# A nanobody against a Bacteroidota thioredoxin-like fold domain-containing protein

Target sequence: MKKLFLLIFFFGISATGFCQLKNNSFEEIDSLQQIQKRKTIVFIHTNWCQFCQRMKTATFKNQEIIEKLNSDFYFISFNAEEKRDITFNNQTFKYQPSGNNVGIHELALQLGTQDNQIAYPVLCVLNEKNEIVFQYSNYLSSKDFKVLLEKLQE

Starting nanobody: QVQLQESGGGSVQAGGSLTLSCAASGYSDGAYLAGWFRQAPGKENEGVAAIVSGSGNTTYADSVKGRFTISRDNAKDTVYLRMNSLKPEDTAIYYCASHDKSDSDSGLWQYWGQGTQVTVSS

The predicted pose of the binder on its target:
């Protein structure tokens, strides 16, 4: 009977450590900065982007990345085709239709445009004043994303 | 028209626990954010914890992370701050605050309670 209590001890730890990635809205960021100052990571994606889907299912399912994001950053998953108005930086941004049930949100253009174009996915990093300090428009593996998170903290 | 009323403050020895409550009334669509701030003598007001009403996401200042827990009872419009492992540095007036969805000012905590004193002795 002595060996049974050791097994119970080890099993309990694994089941209770699983975390969900905390998603924020743009509207809550400035209020949260008054509680804890953090960089904000904006993942800009579309429903039709395959690299975006791979990041959602691999990179953003990595528990070490989830724990780091939840504790040290504010994270926003932002669909570039969002139709709701978004208020951010005391300014309202709107969806801009271009026909054929196609369009792009103004805020996605502002945060995701590099060299006069936007290519998904975009990772946009904002400082505590909501200024862009980093942009990258390509796939990021779990390995590369961990390195990026370390560099964003210094 | 939002009114916030804190309760549960008092004196406790270091290492002790205390739970603050904040009862709210007058929300038009309910609070978007609820939170706690504190002000120690001679110091600036500092954020302690926040909870987002829809997602339930919580945020904590580094000085209290792992010791304090914010929670919300949506049925009673009440926000709690459970404070464990209290230290003398936690001595302050604690204020409940909220950001109501019906107000247009982004990034501001619009409504504040009167404060409740927490004193942690050695």

The site on this thioredoxin-like protein centred on a helix bearing Glu27, Glu28, Asp30, Ser31, Leu32, Gln34 and Ile35. Around it lay the target's loop residues Lys22 to Ser25, Gln36, Arg38 and Asn90, and its strand residues Tyr74 and Thr87. The starting nanobody set CDR1 against Glu28, CDR2 between the Lys22 loop and Ile35, and CDR3 against Ser31 and Gln34.

All structures were models, and every verdict on binding was predicted from the modelled interface rather than measured. Each variant was made from, and compared with, the best design so far, called the incumbent. Numbering runs sequentially along each chain and follows no antibody scheme.

## The target's Lys22 loop and Glu28

Replacing threonine 58 with tyrosine in CDR2 was predicted to be tolerated, without displacing the incumbent. Thr58 had hydrogen-bonded to target Lys22 through its backbone, whereas Tyr58 only grazed that residue. Binder Thr59 gained a hydrogen bond to target Arg38 and binder Lys101 a salt bridge with target Glu28, while binder His99 lost its bond to target Ser31. The gains and losses may have cancelled.

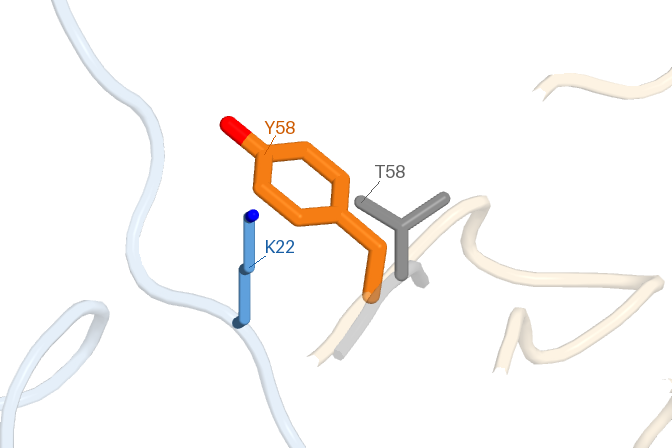
Threonine 58 to tyrosine beside target Lys22, with the old side chain gray, the new one orange and the target's residues blue. Each close-up shows one of several predicted models, with close polar atoms joined by dashes; only those that persist from model to model count as bonds in the text.

Tyrosine 32 to isoleucine in CDR1, together with alanine 50 to valine in CDR2, was strongly disfavored by the calculation. Tyr32 had hydrogen-bonded to target Ser25 and Glu28, and Ala50 had rested against target Ile35. The variant could not be placed reliably on the target, so neither replacement could be singled out.

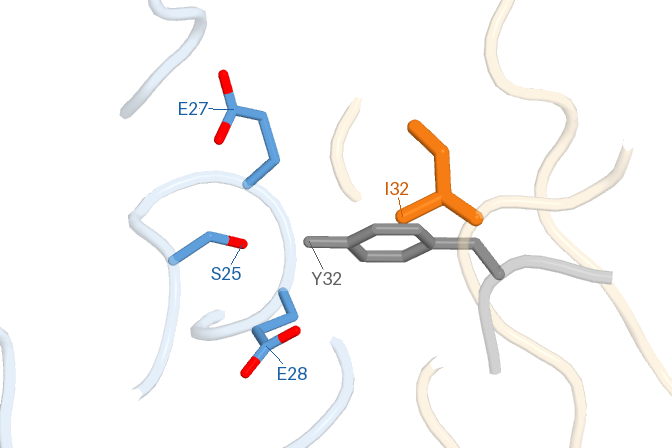
Tyrosine 32 to isoleucine, with target Ser25, Glu27 and Glu28.

Changing leucine 33 to alanine in CDR1 greatly reduced predicted binding. Leu33 had lain against target Glu28, and with only a methyl group there, no dependable binding mode emerged. The leucine's bulk probably helped seat CDR1 on the helix.

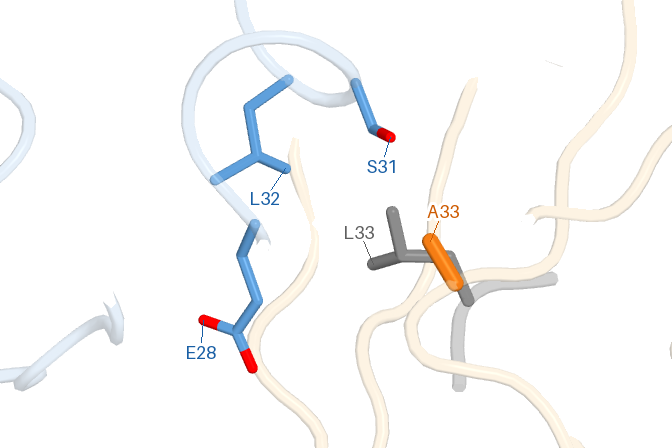
Leucine 33 to alanine, with target Glu28, Ser31 and Leu32.

## Around the target's Gln34 and Ile35

A variant combining threonine 58 to methionine with tryptophan 109 to glutamine in CDR3 was expected to be a much weaker binder. Trp109 had covered target Ser31 and Ile35 and hydrogen-bonded to Gln34 and the Ser31 backbone. Losing that broad ring was a plausible cause, but the new complex was uncertain and the methionine may have contributed.

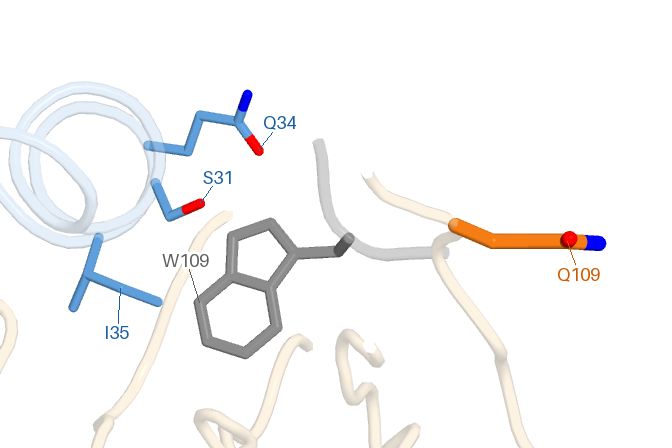
Tryptophan 109 to glutamine, overlaid on the incumbent's pose, with target Ser31, Gln34 and Ile35.

Threonine 59 to glycine in CDR2 was predicted to be damaging. Thr59 had fitted against target Ile35 and Tyr74, while glycine, lacking a side chain, hardly reached Ile35 and Gln36. Binder Asn57, Thr58 and Asp62 also lost hydrogen bonds. New contacts, including binder Val52 against target Leu32, apparently did not compensate.

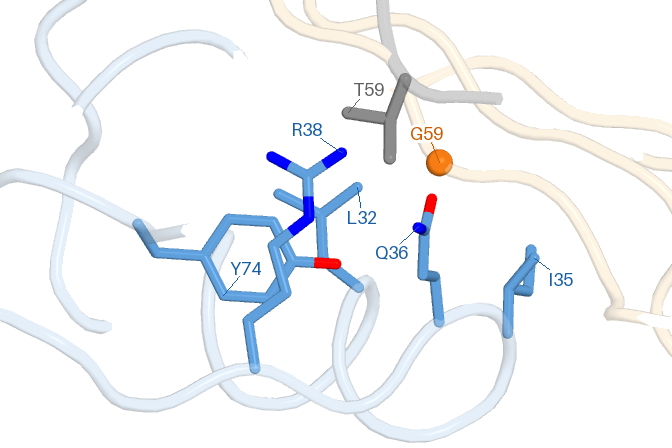
Threonine 59 to glycine, with target Leu32, Ile35, Gln36, Arg38 and Tyr74.

Predicted binding was sharply reduced by asparagine 57 to aspartate in CDR2 paired with tryptophan 109 to glutamine. Asn57 had leaned on target Lys22 and hydrogen-bonded to the backbone of Asn23. The pair thus altered contacts with both loop and helix, and yielded no trustworthy complex from which to divide the blame.

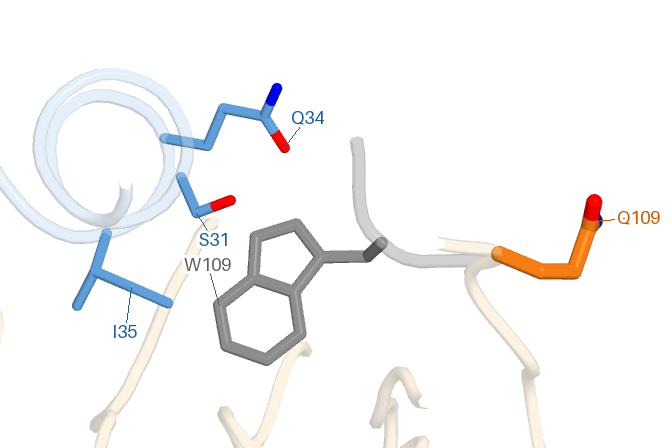
Tryptophan 109 to glutamine in this variant, superposed on the incumbent near target Ser31, Gln34 and Ile35.

The calculation heavily disfavored leucine 108 to asparagine with tryptophan 109 to serine, both in CDR3. Leu108 had only brushed target Ser31, whereas Trp109 had been closely engaged with the helix. Small polar side chains may have left too little surface for packing, though the variant's position was too uncertain to show this.

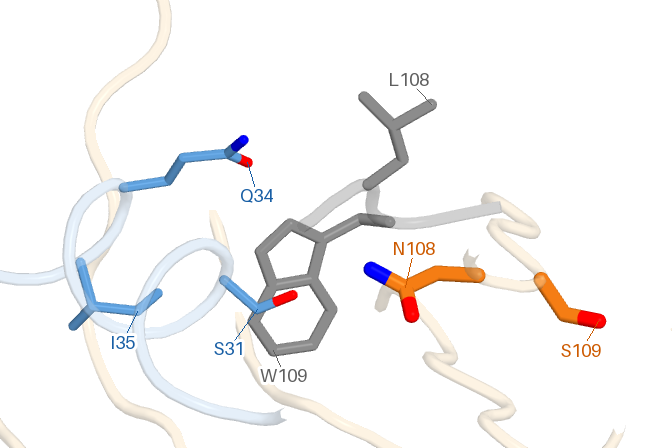
Leucine 108 to asparagine and tryptophan 109 to serine, overlaid on the incumbent's pose, with target Ser31, Gln34 and Ile35.

## The helix face and its flanks

Leucine 33 to arginine was predicted to be severely damaging. A positive charge near target Glu28 might have seemed attractive, but no reliable complex formed in the model. As alanine had also fared badly, the position probably needed a nonpolar side chain of about leucine's size.

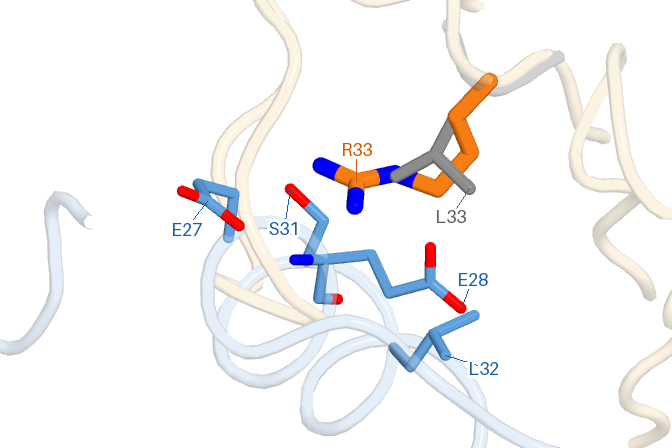
Leucine 33 to arginine, superposed on the incumbent, with target Glu27, Glu28, Ser31 and Leu32.

With asparagine 57 to histidine and, in CDR3, serine 106 to glycine, the nanobody was expected to be a far weaker binder. Ser106 had made only glancing contact with target Glu27, Asp30, Thr87 and Asn90. Histidine may have fitted poorly against the target's Lys22 loop, or glycine may have loosened CDR3; there was no credible pose to decide between them.

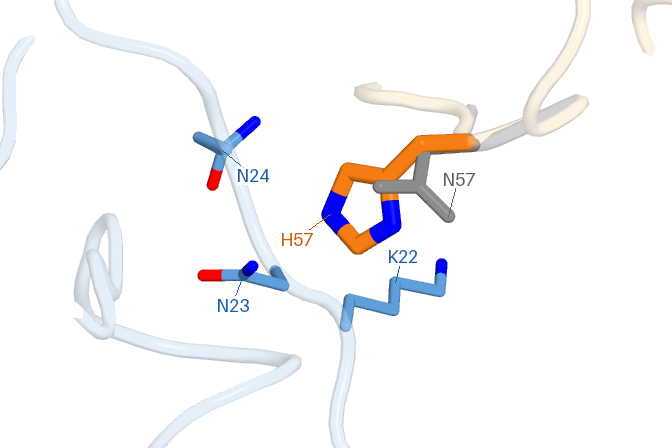
Asparagine 57 to histidine, overlaid on the incumbent's pose, with target Lys22, Asn23 and Asn24.

Alanine 50 to isoleucine plus glycine 107 to phenylalanine in CDR3 greatly reduced predicted binding. Both small residues had sat close to the target helix, Ala50 against Ile35 and Gly107 with its backbone bonded to Gln34. Crowding was a possible explanation, although the new contacts could not be established.

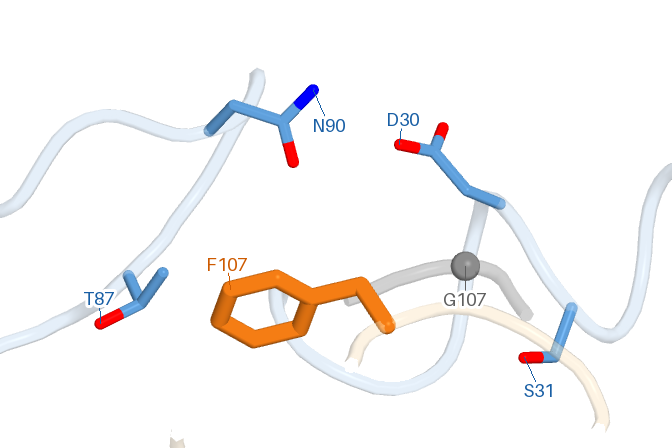
Glycine 107 to phenylalanine, superposed on the incumbent, with target Asp30, Ser31, Thr87 and Asn90.

Asparagine 57 to lysine with leucine 108 to isoleucine was strongly disfavored by the calculation. The model again settled on no convincing arrangement. Lysine would have put a positive charge beside target Lys22 in place of a hydrogen-bonding amide, but its effect was not separated from the isoleucine's.

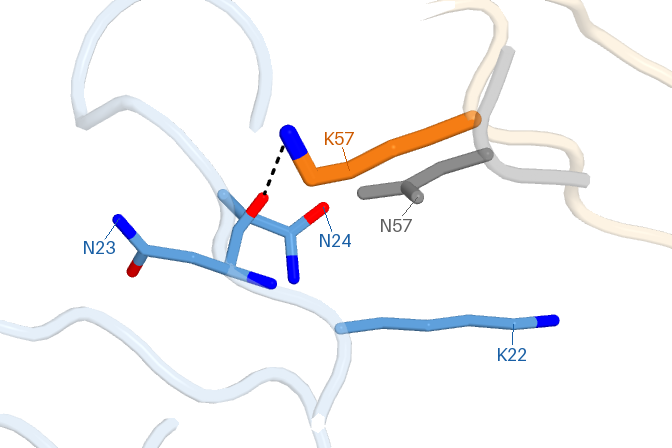
Asparagine 57 to lysine, with target Lys22, Asn23 and Asn24.

Tyrosine 32 to leucine greatly improved predicted binding, and this variant became the incumbent. The leucine gave up tyrosine's hydrogen bonds to target Ser25 and Glu28 and nestled against Glu27 and Glu28, while binder Leu33 gained contact with target Ser31. Glutamates offer nonpolar carbons beneath their charged tips, and fitting these may have been worth more than hydrogen bonds for which water competes. The earlier isoleucine variant could have suffered from its different branching or from the accompanying Val50.

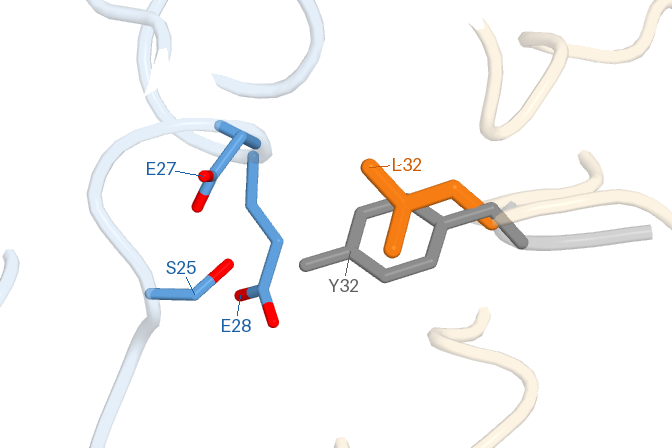
Tyrosine 32 to leucine, with target Ser25, Glu27 and Glu28.

## Around the target's Ser31

Aspartate 105 to serine with tryptophan 109 to tyrosine, both in CDR3, was predicted to be advantageous, and both were carried forward. Position 105 stayed in marginal contact with target Asn90 while shedding its charge. Tyr109 kept the packing and backbone hydrogen bond at target Ser31, lay against Gln34 instead of bonding to it, and no longer covered Ile35. Binder Leu33 lost contact with target Leu32. These contacts did not clearly explain the gain, and neither replacement was tested alone.

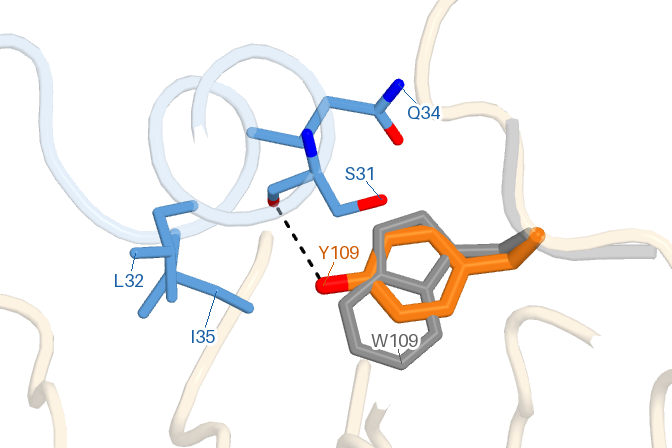
Tryptophan 109 to tyrosine, with target Ser31, Leu32, Gln34 and Ile35.

The calculation favored leucine 108 to proline, which joined the incumbent. Where leucine had merely skimmed target Ser31 and Gln34, proline pressed against Asp30, Ser31 and Gln34, and its backbone accepted a hydrogen bond from Ser31. Its ring may have held CDR3 in a shape that matched the helix.

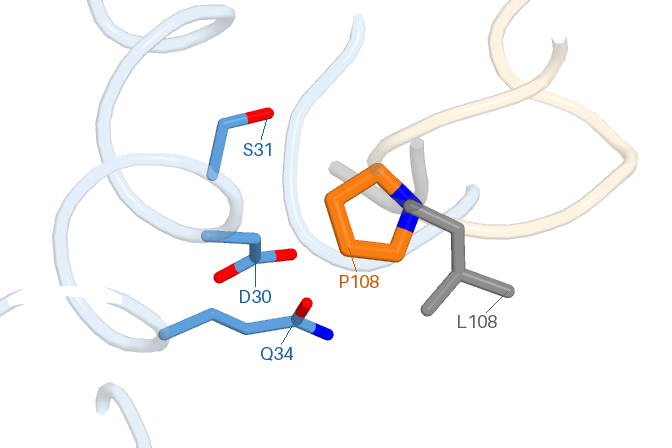
Leucine 108 to proline, with target Asp30, Ser31 and Gln34.

Leucine 33 to histidine gave a variant expected to be a much weaker binder. Leu33 had packed against target Glu28 and Ser31, but histidine scarcely met Ser31, and neighbouring binder Leu32 lost its hold on target Glu27 and Glu28. CDR2 gained contacts with target Asn24 and Leu32 while losing Tyr74. This suggested that Leu33 also supported the placement of its neighbour, a role the flat, polar ring could not fill.

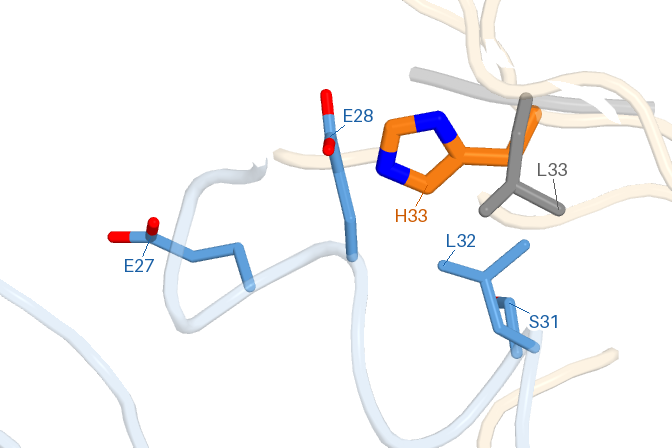
Leucine 33 to histidine, with target Glu27, Glu28, Ser31 and Leu32.

## The rims at the target's Thr87 and Lys22

Predicted binding was essentially unchanged by serine 104 to threonine in CDR3, so the incumbent kept serine. Either side chain rested on target Thr87, and the extra methyl group found no new partner.

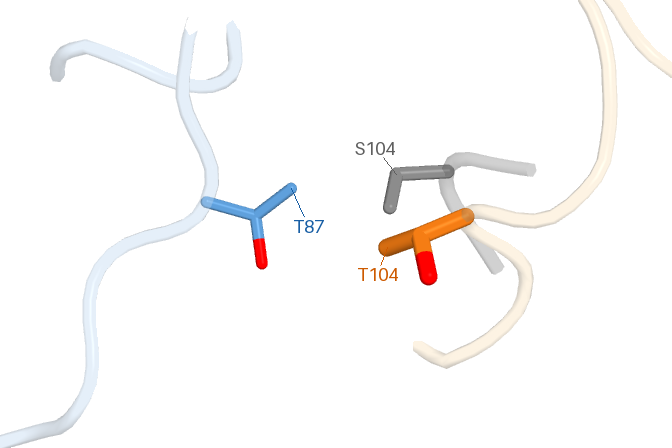
Serine 104 to threonine, with target Thr87.

Asparagine 57 to aspartate, now on its own, was predicted to be highly damaging. Aspartate still lay against target Lys22 but lost the hydrogen bond to the Asn23 backbone. Asparagine's amide can donate to a backbone carbonyl and a carboxylate cannot, which probably mattered more than any attraction to the lysine.

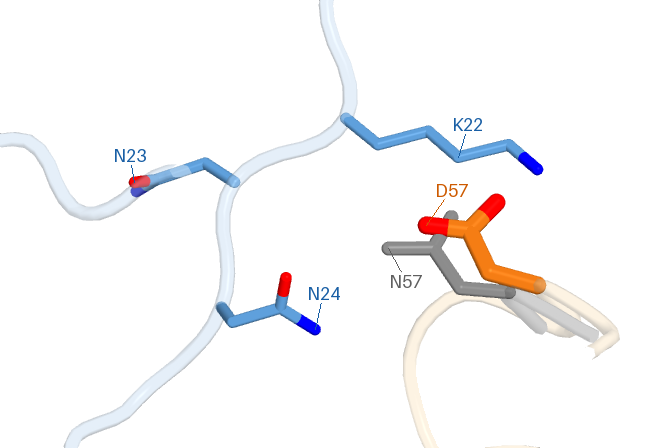
Asparagine 57 to aspartate, with target Lys22, Asn23 and Asn24.

## The whole interface

The best design overall carried tyrosine 32 to leucine, aspartate 105 to serine, leucine 108 to proline and tryptophan 109 to tyrosine. Its interface was modelled with confidence, and it was expected to be a much stronger binder than the starting nanobody.

Final nanobody: QVQLQESGGGSVQAGGSLTLSCAASGYSDGALLAGWFRQAPGKENEGVAAIVSGSGNTTYADSVKGRFTISRDNAKDTVYLRMNSLKPEDTAIYYCASHDKSDSSSGPYQYWGQGTQVTVSS

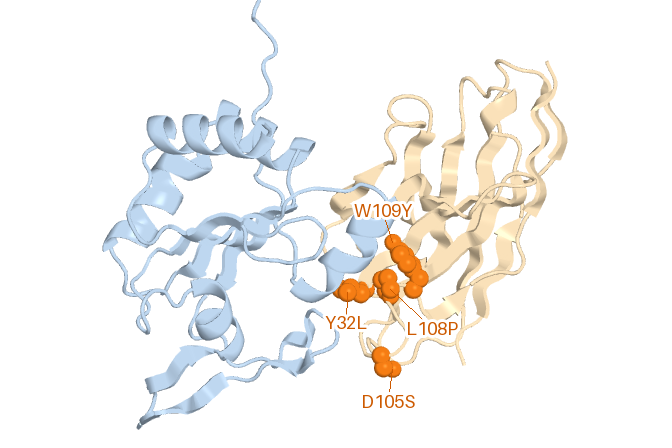
The final complex, with the target pale blue, the binder pale orange and the side chains that differ from the start as orange spheres.

The predictions favored a binder that packed closely along the target helix. In CDR1 that meant leucines at 32 and 33, together covering target Glu27, Glu28 and Ser31. In CDR3 it meant proline at 108 and an aromatic residue at 109 around target Ser31 and Gln34, with tyrosine preferred when accompanied by Ser105. In CDR2, they favored the neutral amide of Asn57 at the target's Asn23 backbone, and Thr59 against target Ile35 and Tyr74. Binder positions 58 and 104 tolerated tyrosine and threonine, respectively, without predicted benefit.

The calculation argued against alanine, arginine or histidine at binder position 33, aspartate at 57 and glycine at 59. Larger residues at 50 or 107, histidine or lysine at 57, and non-aromatic polar residues at 109 were also disfavored, but only in paired replacements, so those cautions were less certain.